# Substitutions in a minibinder against a Blastopirellula protein

The target is the carboxypeptidase regulatory-like domain-containing protein from Blastopirellula.

Target sequence: MKTRKAVGLGLVALLIGTLGCTAERRLPDRIDVTGKVTLGGEPLPAGSISFSSEKDIADGMVASADIKDGQYAAKVPLGEKKVVIHSIIQTSDPAHEFMDLIPVQYNKKSTLTADVSVGNSEFDFHLTK

Starting binder sequence: QRRRRRILRELRRLMQRIRRELRRQPDLERLRVIFDGVVLNAENALNLLRVRANQVWDEFQDDPDPAIRRRVQRYMREFIEIKRQLQ

Computed backbone of the complex, before any changes:
Amino acid sequence: MKTRKAVGLGLVALLIGTLGCTAERRLPDRIDVTGKVTLGGEPLPAGSISFSSEKDIADGMVASADIKDGQYAAKVPLGEKKVVIHSIIQTSDPAHEFMDLIPVQYNKKSTLTADVSVGNSEFDFHLTK
Amino acid sequence: QRRRRRILRELRRLMQRIRRELRRQPDLERLRVIFDGVVLNAENALNLLRVRANQVWDEFQDDPDPAIRRRVQRYMREFIEIKRQLQ
């Protein structure tokens, strides 16, 4: 029994190359994702877009970006993502300082998706009012 | 209701944590925010903040309680201020 303990320690020492395996995190976890966003046929001047999965949420690895002049760029983990889009603007109404120009079917109730992979990293979203 | 209130509390805690770290280390390249056991750089902190702020908005911006609606409006203003600092 005690000889297995010594062999186990040797295996752990040999697996210091496996501590180098923990350094295998050298591979990128995210890729560049880009695209266009329109609302009612016009480029969305300003807004936000997010890409998430249940795993990404649990890991704190959700991706998001600003939308500027109908375009966005984000670094997104691979896999199938739920996509949520907002355009929360500031108004002059003191009772409603903020409002969202994007209909709830594209955020609170979104069914938008993106299957993010190395060969599939451009996603356009043409939203209706 | 308990779950809904947790969502509000988590956004407040995240914003407070980011603000604290920005006061201690305003250099964004060196910024590290610990939240829920995860270490976030400035980019990841902004990503999470954006998602959490939008979640609060979606859930509560039309809440029947006017005190909740006012809190959500205040949180959106705070989010915008922190977002500017993280960019």

All structures and binding effects described here are computed predictions, not experimental measurements.

Design 1. Status of binder substitutions p.Val38Ala/p.Asp58Asn/p.Arg77Gly: predicted affinity greatly diminished versus the starting design, which remains the running best. Originally, binder Asp58 hydrogen-bonds to target His86, Arg77 forms a salt bridge with target Glu97, and Val38 grazes target Asp59. The variant cannot be placed reliably, so its contacts are unknown. Glycine removes the charge at 77 and may also destabilize helix 3.

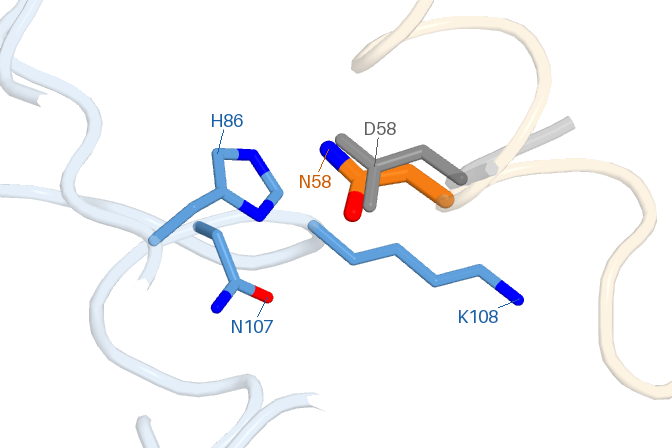
Binder p.Asp58Asn, with the old side chain in gray, the new one in orange, and target His86, Asn107 and Lys108 in blue. In every panel, a dashed line is a polar contact in that particular model; the description keeps to bonds found in a majority of the models.

Design 2. With p.Asp58Leu/p.Gln73Arg/p.Arg77Gln, the binder is expected to bind far less tightly. Binder Leu58 still touches target His86 but cannot hydrogen-bond to it. Gln77 trades the salt bridge to target Glu97 for a hydrogen bond, while binder Arg73 takes over the bridge. Relocating that charge pair may not make up for the losses at 58 and 77.

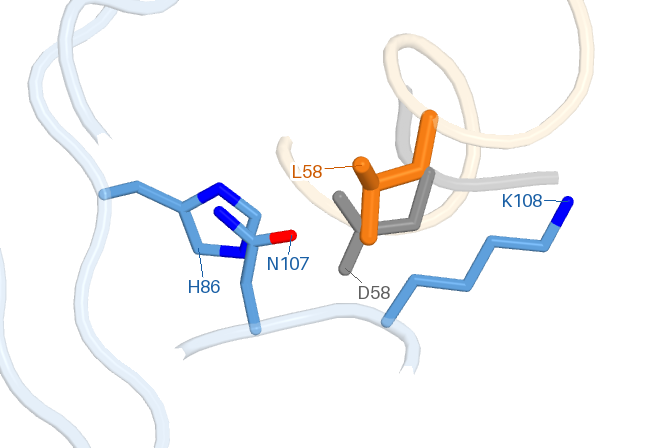
Binder p.Asp58Leu beside target His86, Asn107 and Lys108.

Design 3. Given p.Glu43Arg/p.Leu48Ala/p.Arg77Gln, the model would expect binding that is sharply diminished. Binder Gln77 stays against target Phe98 but loses the salt bridge, and the hydrogen bond from binder Asn44 to target Arg30 disappears. Binder Arg43 and Ala48 make no lasting contact. Every design so far removes Arg77, which suggests that it matters, though none changes it alone.

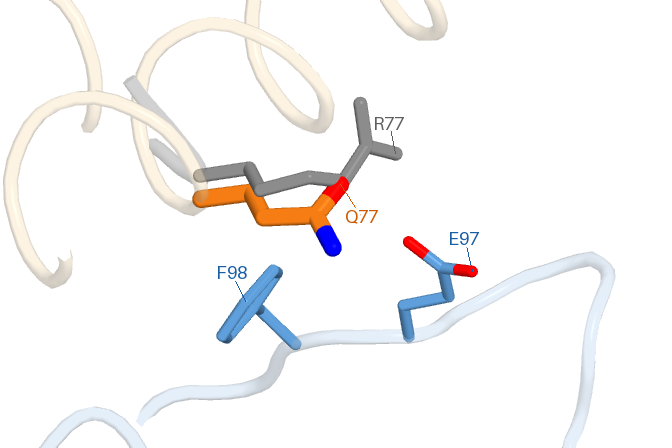
Binder p.Arg77Gln beside target Glu97 and Phe98.

Design 4. Status of p.Arg50Glu: predicted affinity improved over the running best. In binder helix 2, Arg50 hydrogen-bonds to target Ser64 and forms a salt bridge with Asp66. Glu50 keeps a hydrogen bond to that serine but puts a negative charge near the aspartate. Elsewhere, binder Leu40 gains contact with target Gly60, and binder Asn54 loses its hydrogen bond to target Ser48. The local contacts do not explain the gain. Glu50 is carried forward.

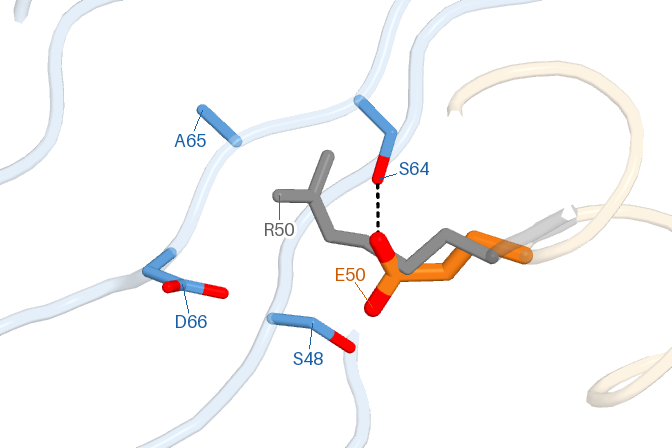
Binder p.Arg50Glu among target Ser48, Ser64, Ala65 and Asp66.

Design 5. With p.Glu50His/p.Asn54Met/p.Gln73Arg, the binder is expected to bind more tightly. Binder His50 hydrogen-bonds to target Ser48 and removes the negative charge near target Asp66. Met54 gives up a hydrogen bond to target His86 but lies against both that ring and Ile88. Arg73 still touches target Phe98, without glutamine's bond to its backbone, and binder Asn47 gains a hydrogen bond to target Ser64. Reduced repulsion and added nonpolar contact are both plausible causes. All three substitutions enter the running best.

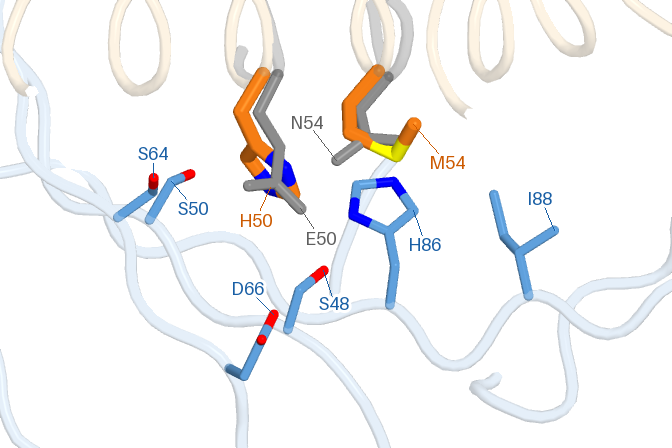
Binder p.Glu50His/p.Asn54Met among target Ser48, Ser64, Asp66, His86 and Ile88.

Design 6. Given p.Val38Leu/p.Asp62Arg/p.Ile80Val, the model would expect much weaker binding. Binder Leu38 loses valine's contact with target Asp59, and Arg62 loses a faint one with target Lys108. In helix 3, Ile80 rests on target Phe98, which the shorter Val80 only brushes. Binder Met54 and Met76 also leave target Ile88, suggesting that the nonpolar patch loosens.

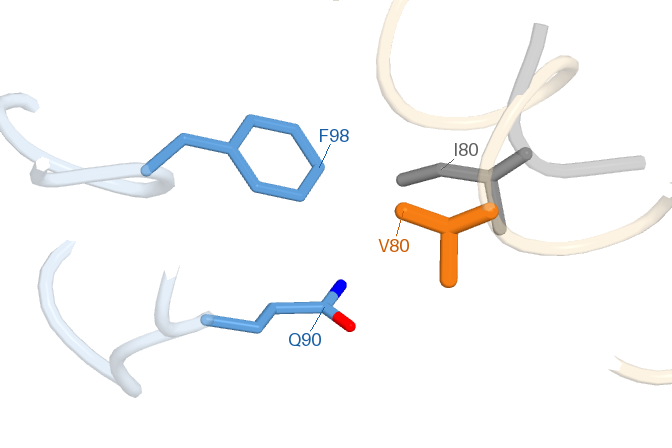
Binder p.Ile80Val beside target Gln90 and Phe98.

Design 7. Status of p.Val38Asn/p.Leu40Phe/p.Val51Ala: modelled affinity diminished versus the running best. Binder Asn38 only skims target Asp59, while Phe40 and Ala51 keep the contacts with target Gly60 and Val62, respectively. Binder Asn47 loses its hold on target Val62 and Ala63. Less nonpolar bulk at 38 and 51 may seat this region less snugly.

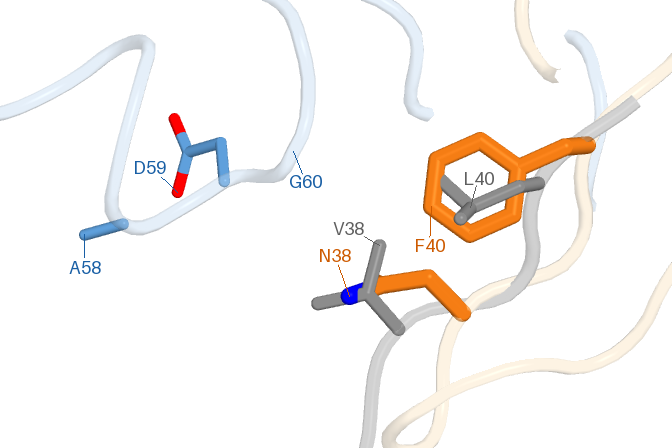
Binder p.Val38Asn/p.Leu40Phe beside target Ala58, Asp59 and Gly60.

Design 8. With p.Glu43Asp/p.Leu48Arg/p.Asp62Thr, the binder is expected to bind much less tightly. Binder Leu48 lightly touches target Ile57 and Val62, whereas its arginine replacement reaches target Gly60. Binder Val38 and Leu40 lose their contacts, Asn47 loses its bond to the target Ser64 backbone, and marginal contacts at 43 and 62 vanish. The long, charged arginine may displace binder strand 2.

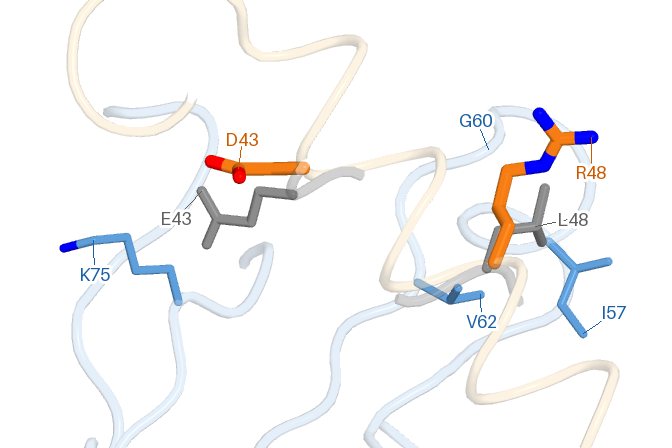
Binder p.Leu48Arg/p.Glu43Asp with target Ile57, Gly60, Val62 and Lys75.

Design 9. Given p.Asn47His/p.Val51Lys/p.Asp58Ala, the model would expect binding that is greatly diminished. Binder His47 still hydrogen-bonds to target Ser64 but no longer to the target Val62 backbone. Lys51 extends to target Ser52 and Ile57, bringing a charge to a largely nonpolar spot. Binder Ala58 loses target His86 and Asn107. The lost hydrogen bonds and the new charge could each outweigh the added contact.

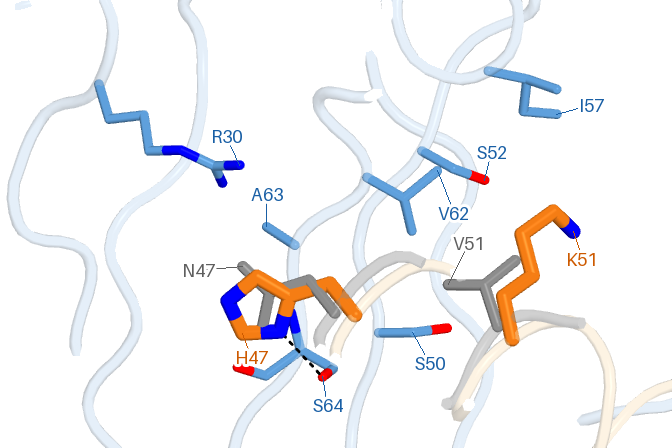
Binder p.Asn47His/p.Val51Lys among target Ser52, Ile57, Val62, Ala63 and Ser64.

Design 10. Status of p.Glu43Asn/p.Asn44Gly/p.Met54Ile: predicted affinity far below the running best. Binder Gly44 loses the hydrogen bond to target Arg30, and Asn43 has no stable partner. Ile54 touches target His86 but, unlike methionine, misses Ile88. Glycine and β-branched isoleucine also favor helices less than the residues they replace, so helix 2 may suffer too.

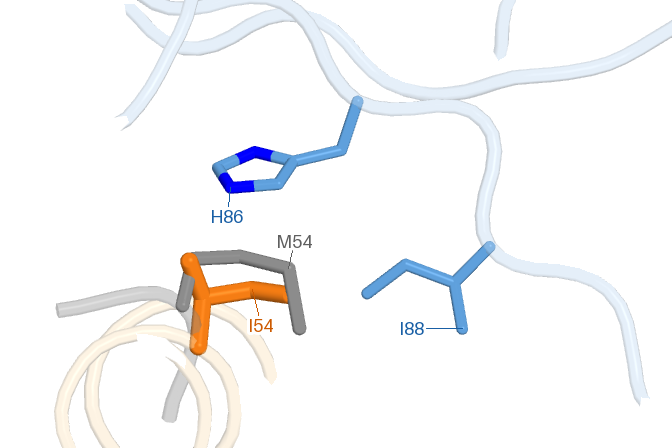
Binder p.Met54Ile beside target His86 and Ile88.

Design 11. With p.Asn47Thr/p.Asp58Phe/p.Asp62Glu, the binder is expected to bind far less tightly. No trustworthy arrangement of the complex emerges, leaving only the old contacts to go on. Binder Asn47 hydrogen-bonds to target Val62 and Ser64, and Asp58 to target His86, while Asp62 is peripheral. Threonine may be too short for the first role, and phenylalanine lacks the polar group for the second.

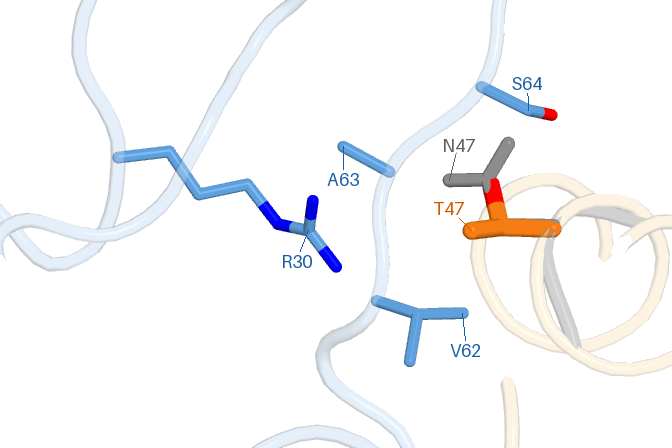
Binder p.Asn47Thr, overlaid on the running best's pose, with target Arg30, Val62, Ala63 and Ser64.

Design 12. Given p.Glu43Ser, the model would expect binding that is essentially unaltered. Binder Glu43 only grazes target Lys75, and serine makes no persistent contact. This helix 2 charge therefore seems to contribute little. The running best keeps Glu43.

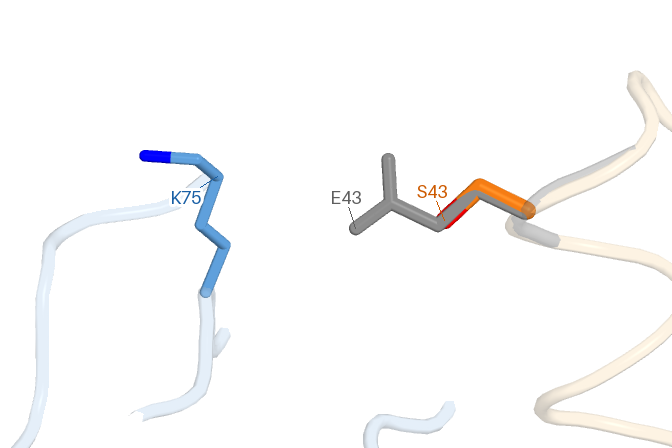
Binder p.Glu43Ser near target Lys75.

Design 13. Status of p.Trp57Tyr: predicted affinity roughly retained from the running best. Binder Trp57, in helix 2, lies against target Ile88 and Phe98. Tyrosine preserves these contacts and also reaches target Asp100. A smaller aromatic ring appears sufficient, but the substitution is not carried forward.

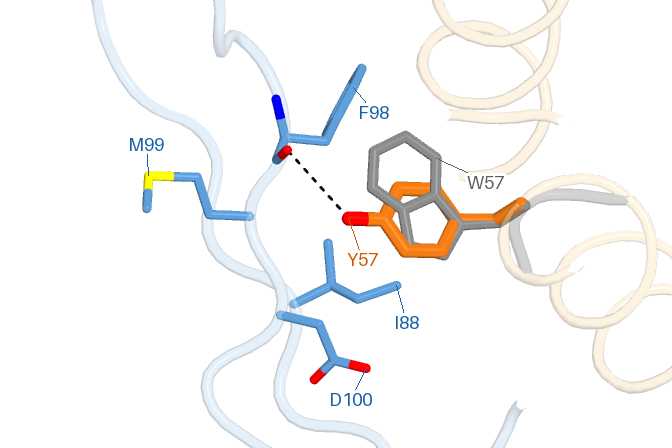
Binder p.Trp57Tyr among target Ile88, Phe98, Met99 and Asp100.

Design 14. With p.Leu40Ser, the binder is expected to bind much less tightly. Binder Leu40, in strand 2, covers target Gly60, and serine loses that contact. Binder Val38 also leaves target Asp59, and Asn47 loses its bond to the target Ser64 backbone. Glycine leaves the target's backbone accessible, and a large nonpolar side chain resting there probably steadies the neighboring contacts.

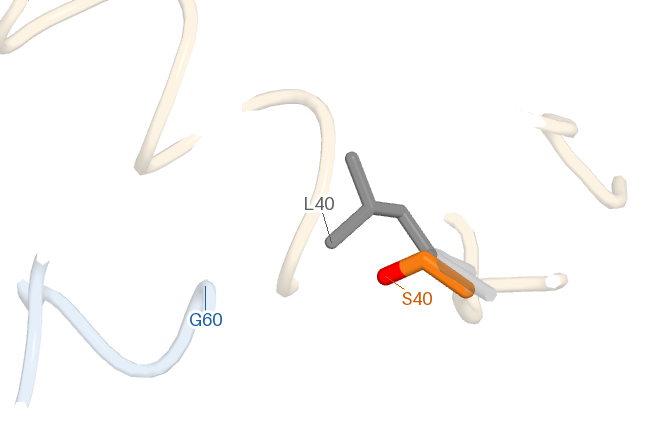
Binder p.Leu40Ser near target Gly60.

Design 15. Given p.Glu43Asp/p.Trp57Tyr/p.Asp62Asn, the model would expect little change in binding. Binder Tyr57 keeps target Ile88 and exchanges Phe98 for Asp100, hydrogen-bonding to its backbone. Binder Asp43 and Asn62 shed only faint contacts with target lysines. Tolerance of Asp43 here suggests that the loss in design 8 comes from its other substitutions. The running best stands.

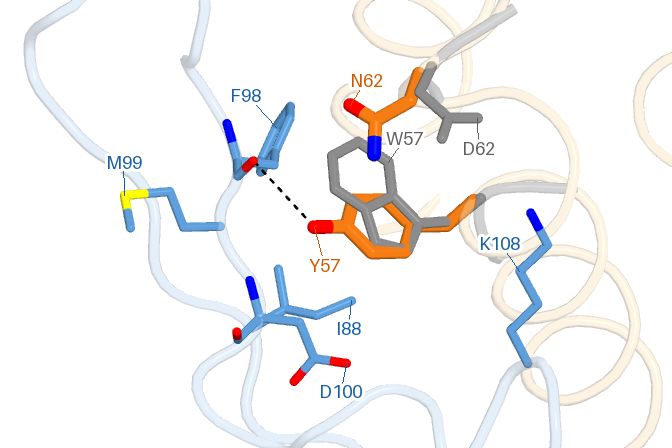
Binder p.Trp57Tyr/p.Asp62Asn with target Ile88, Phe98, Asp100 and Lys108.

Design 16. Status of p.Asn44Asp/p.Arg52Phe/p.Trp57Tyr: computed affinity about level with the running best. Binder Asp44 turns the hydrogen bond with target Arg30 into a salt bridge. Phe52 settles against target Ile57, which arginine only brushes, and binder Tyr57 again swaps target Phe98 for Asp100. The cost of stripping water from polar groups may offset the new contacts. None of these substitutions is kept.

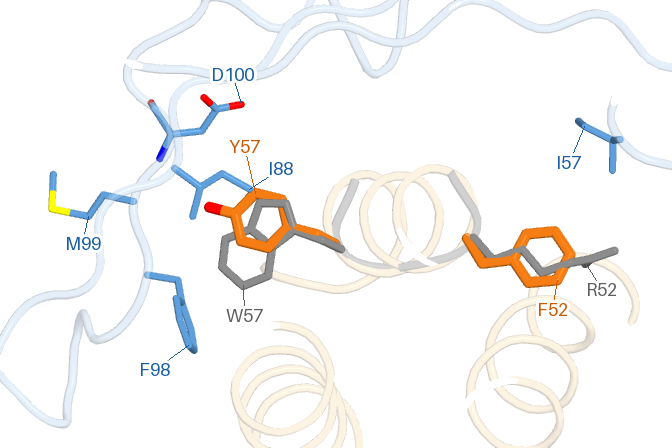
Binder p.Trp57Tyr/p.Arg52Phe with target Ile57, Ile88, Phe98 and Asp100.

Design 17. With p.Met76Asn, the binder is expected to bind far less tightly. From helix 3, binder Met76 spans target Ile88 and Phe98, whereas asparagine reaches only Phe98. Binder Val38 also loses target Asp59. A short polar amide seems a poor match for a hydrophobic patch that the long, flexible methionine can cover.

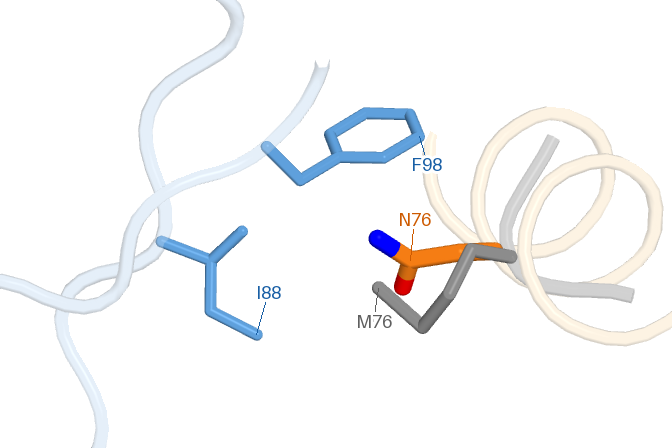
Binder p.Met76Asn beside target Ile88 and Phe98.

Design 18. Given p.Gln25Glu/p.Trp57Tyr/p.Gln61His, the model would expect binding that is about unchanged. Binder loop positions 25 and 61 have no lasting target contact before or after. Tyr57 keeps target Ile88 and Phe98 and adds hydrogen bonds to the backbone of target Phe98 and Asp100. These may simply replace bonds to water. The running best is retained.

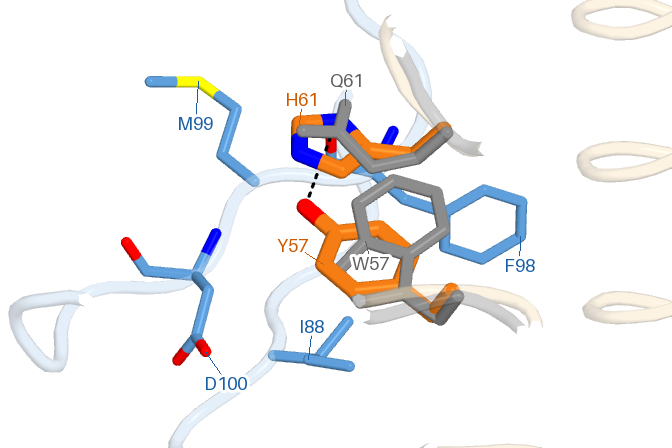
Binder p.Trp57Tyr/p.Gln61His with target Ile88, Phe98, Met99 and Asp100.

Design 19. Status of p.Trp57Phe: predicted affinity essentially retained from the running best. Binder Phe57 meets target Ile88 and Phe98 as tryptophan does. Its side chain has no polar group, so nonpolar contact is probably what this position supplies. Trp57 stays.

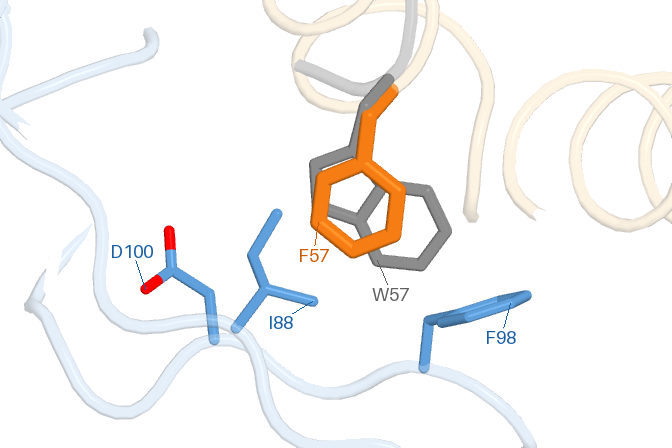
Binder p.Trp57Phe among target Ile88, Phe98 and Asp100.

The overall best is design 5, which differs from the start by p.Arg50His/p.Asn54Met/p.Gln73Arg. It is predicted to bind far better than the starting design, with a confidently modelled interface.

Final binder sequence: QRRRRRILRELRRLMQRIRRELRRQPDLERLRVIFDGVVLNAENALNLLHVRAMQVWDEFQDDPDPAIRRRVRRYMREFIEIKRQLQ

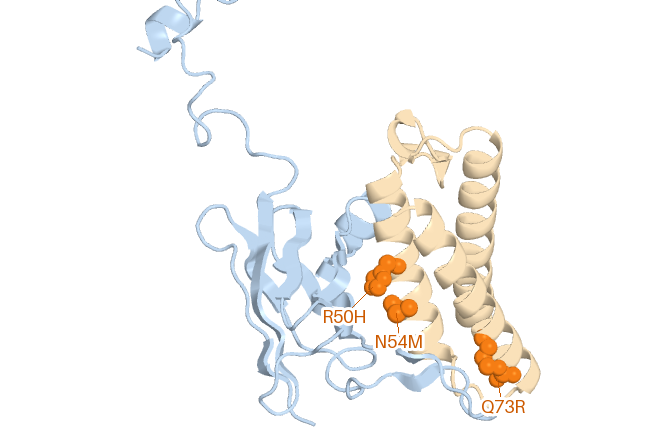
The final complex, with the target in pale blue, the binder in pale orange, and side chains that differ from the start as orange spheres.

The predictions favor a binder that covers target Ile88 and Phe98 with large nonpolar side chains: Met54, Met76, Ile80 and an aromatic at 57, where tryptophan, tyrosine and phenylalanine serve about equally. They also favor binder Leu40 over target Gly60, supported by Val38 against target Asp59 and Val51 against target Val62. The evidence is clearest for Leu40 and Met76, where a single small polar replacement causes a large predicted loss.

Among polar contacts, the favored design pairs binder Asn47 with target Val62 and Ser64, His50 with target Ser48, Asp58 with target His86, Arg77 with target Glu97, and Asn44 with target Arg30, where aspartate also appears acceptable. These preferences are inferred from combined substitutions, and the salt bridge from binder Lys83 to target Asp66 is untested.

The predictions argue against the original arginine at binder position 50 and against small polar residues at 40 and 76. Less directly, they disfavor replacing Asn47, Asp58 or Arg77, putting glycine in the helices, and adding positive charge at binder positions 48 or 51. An extra hydrogen bond or salt bridge does not by itself bring a predicted gain.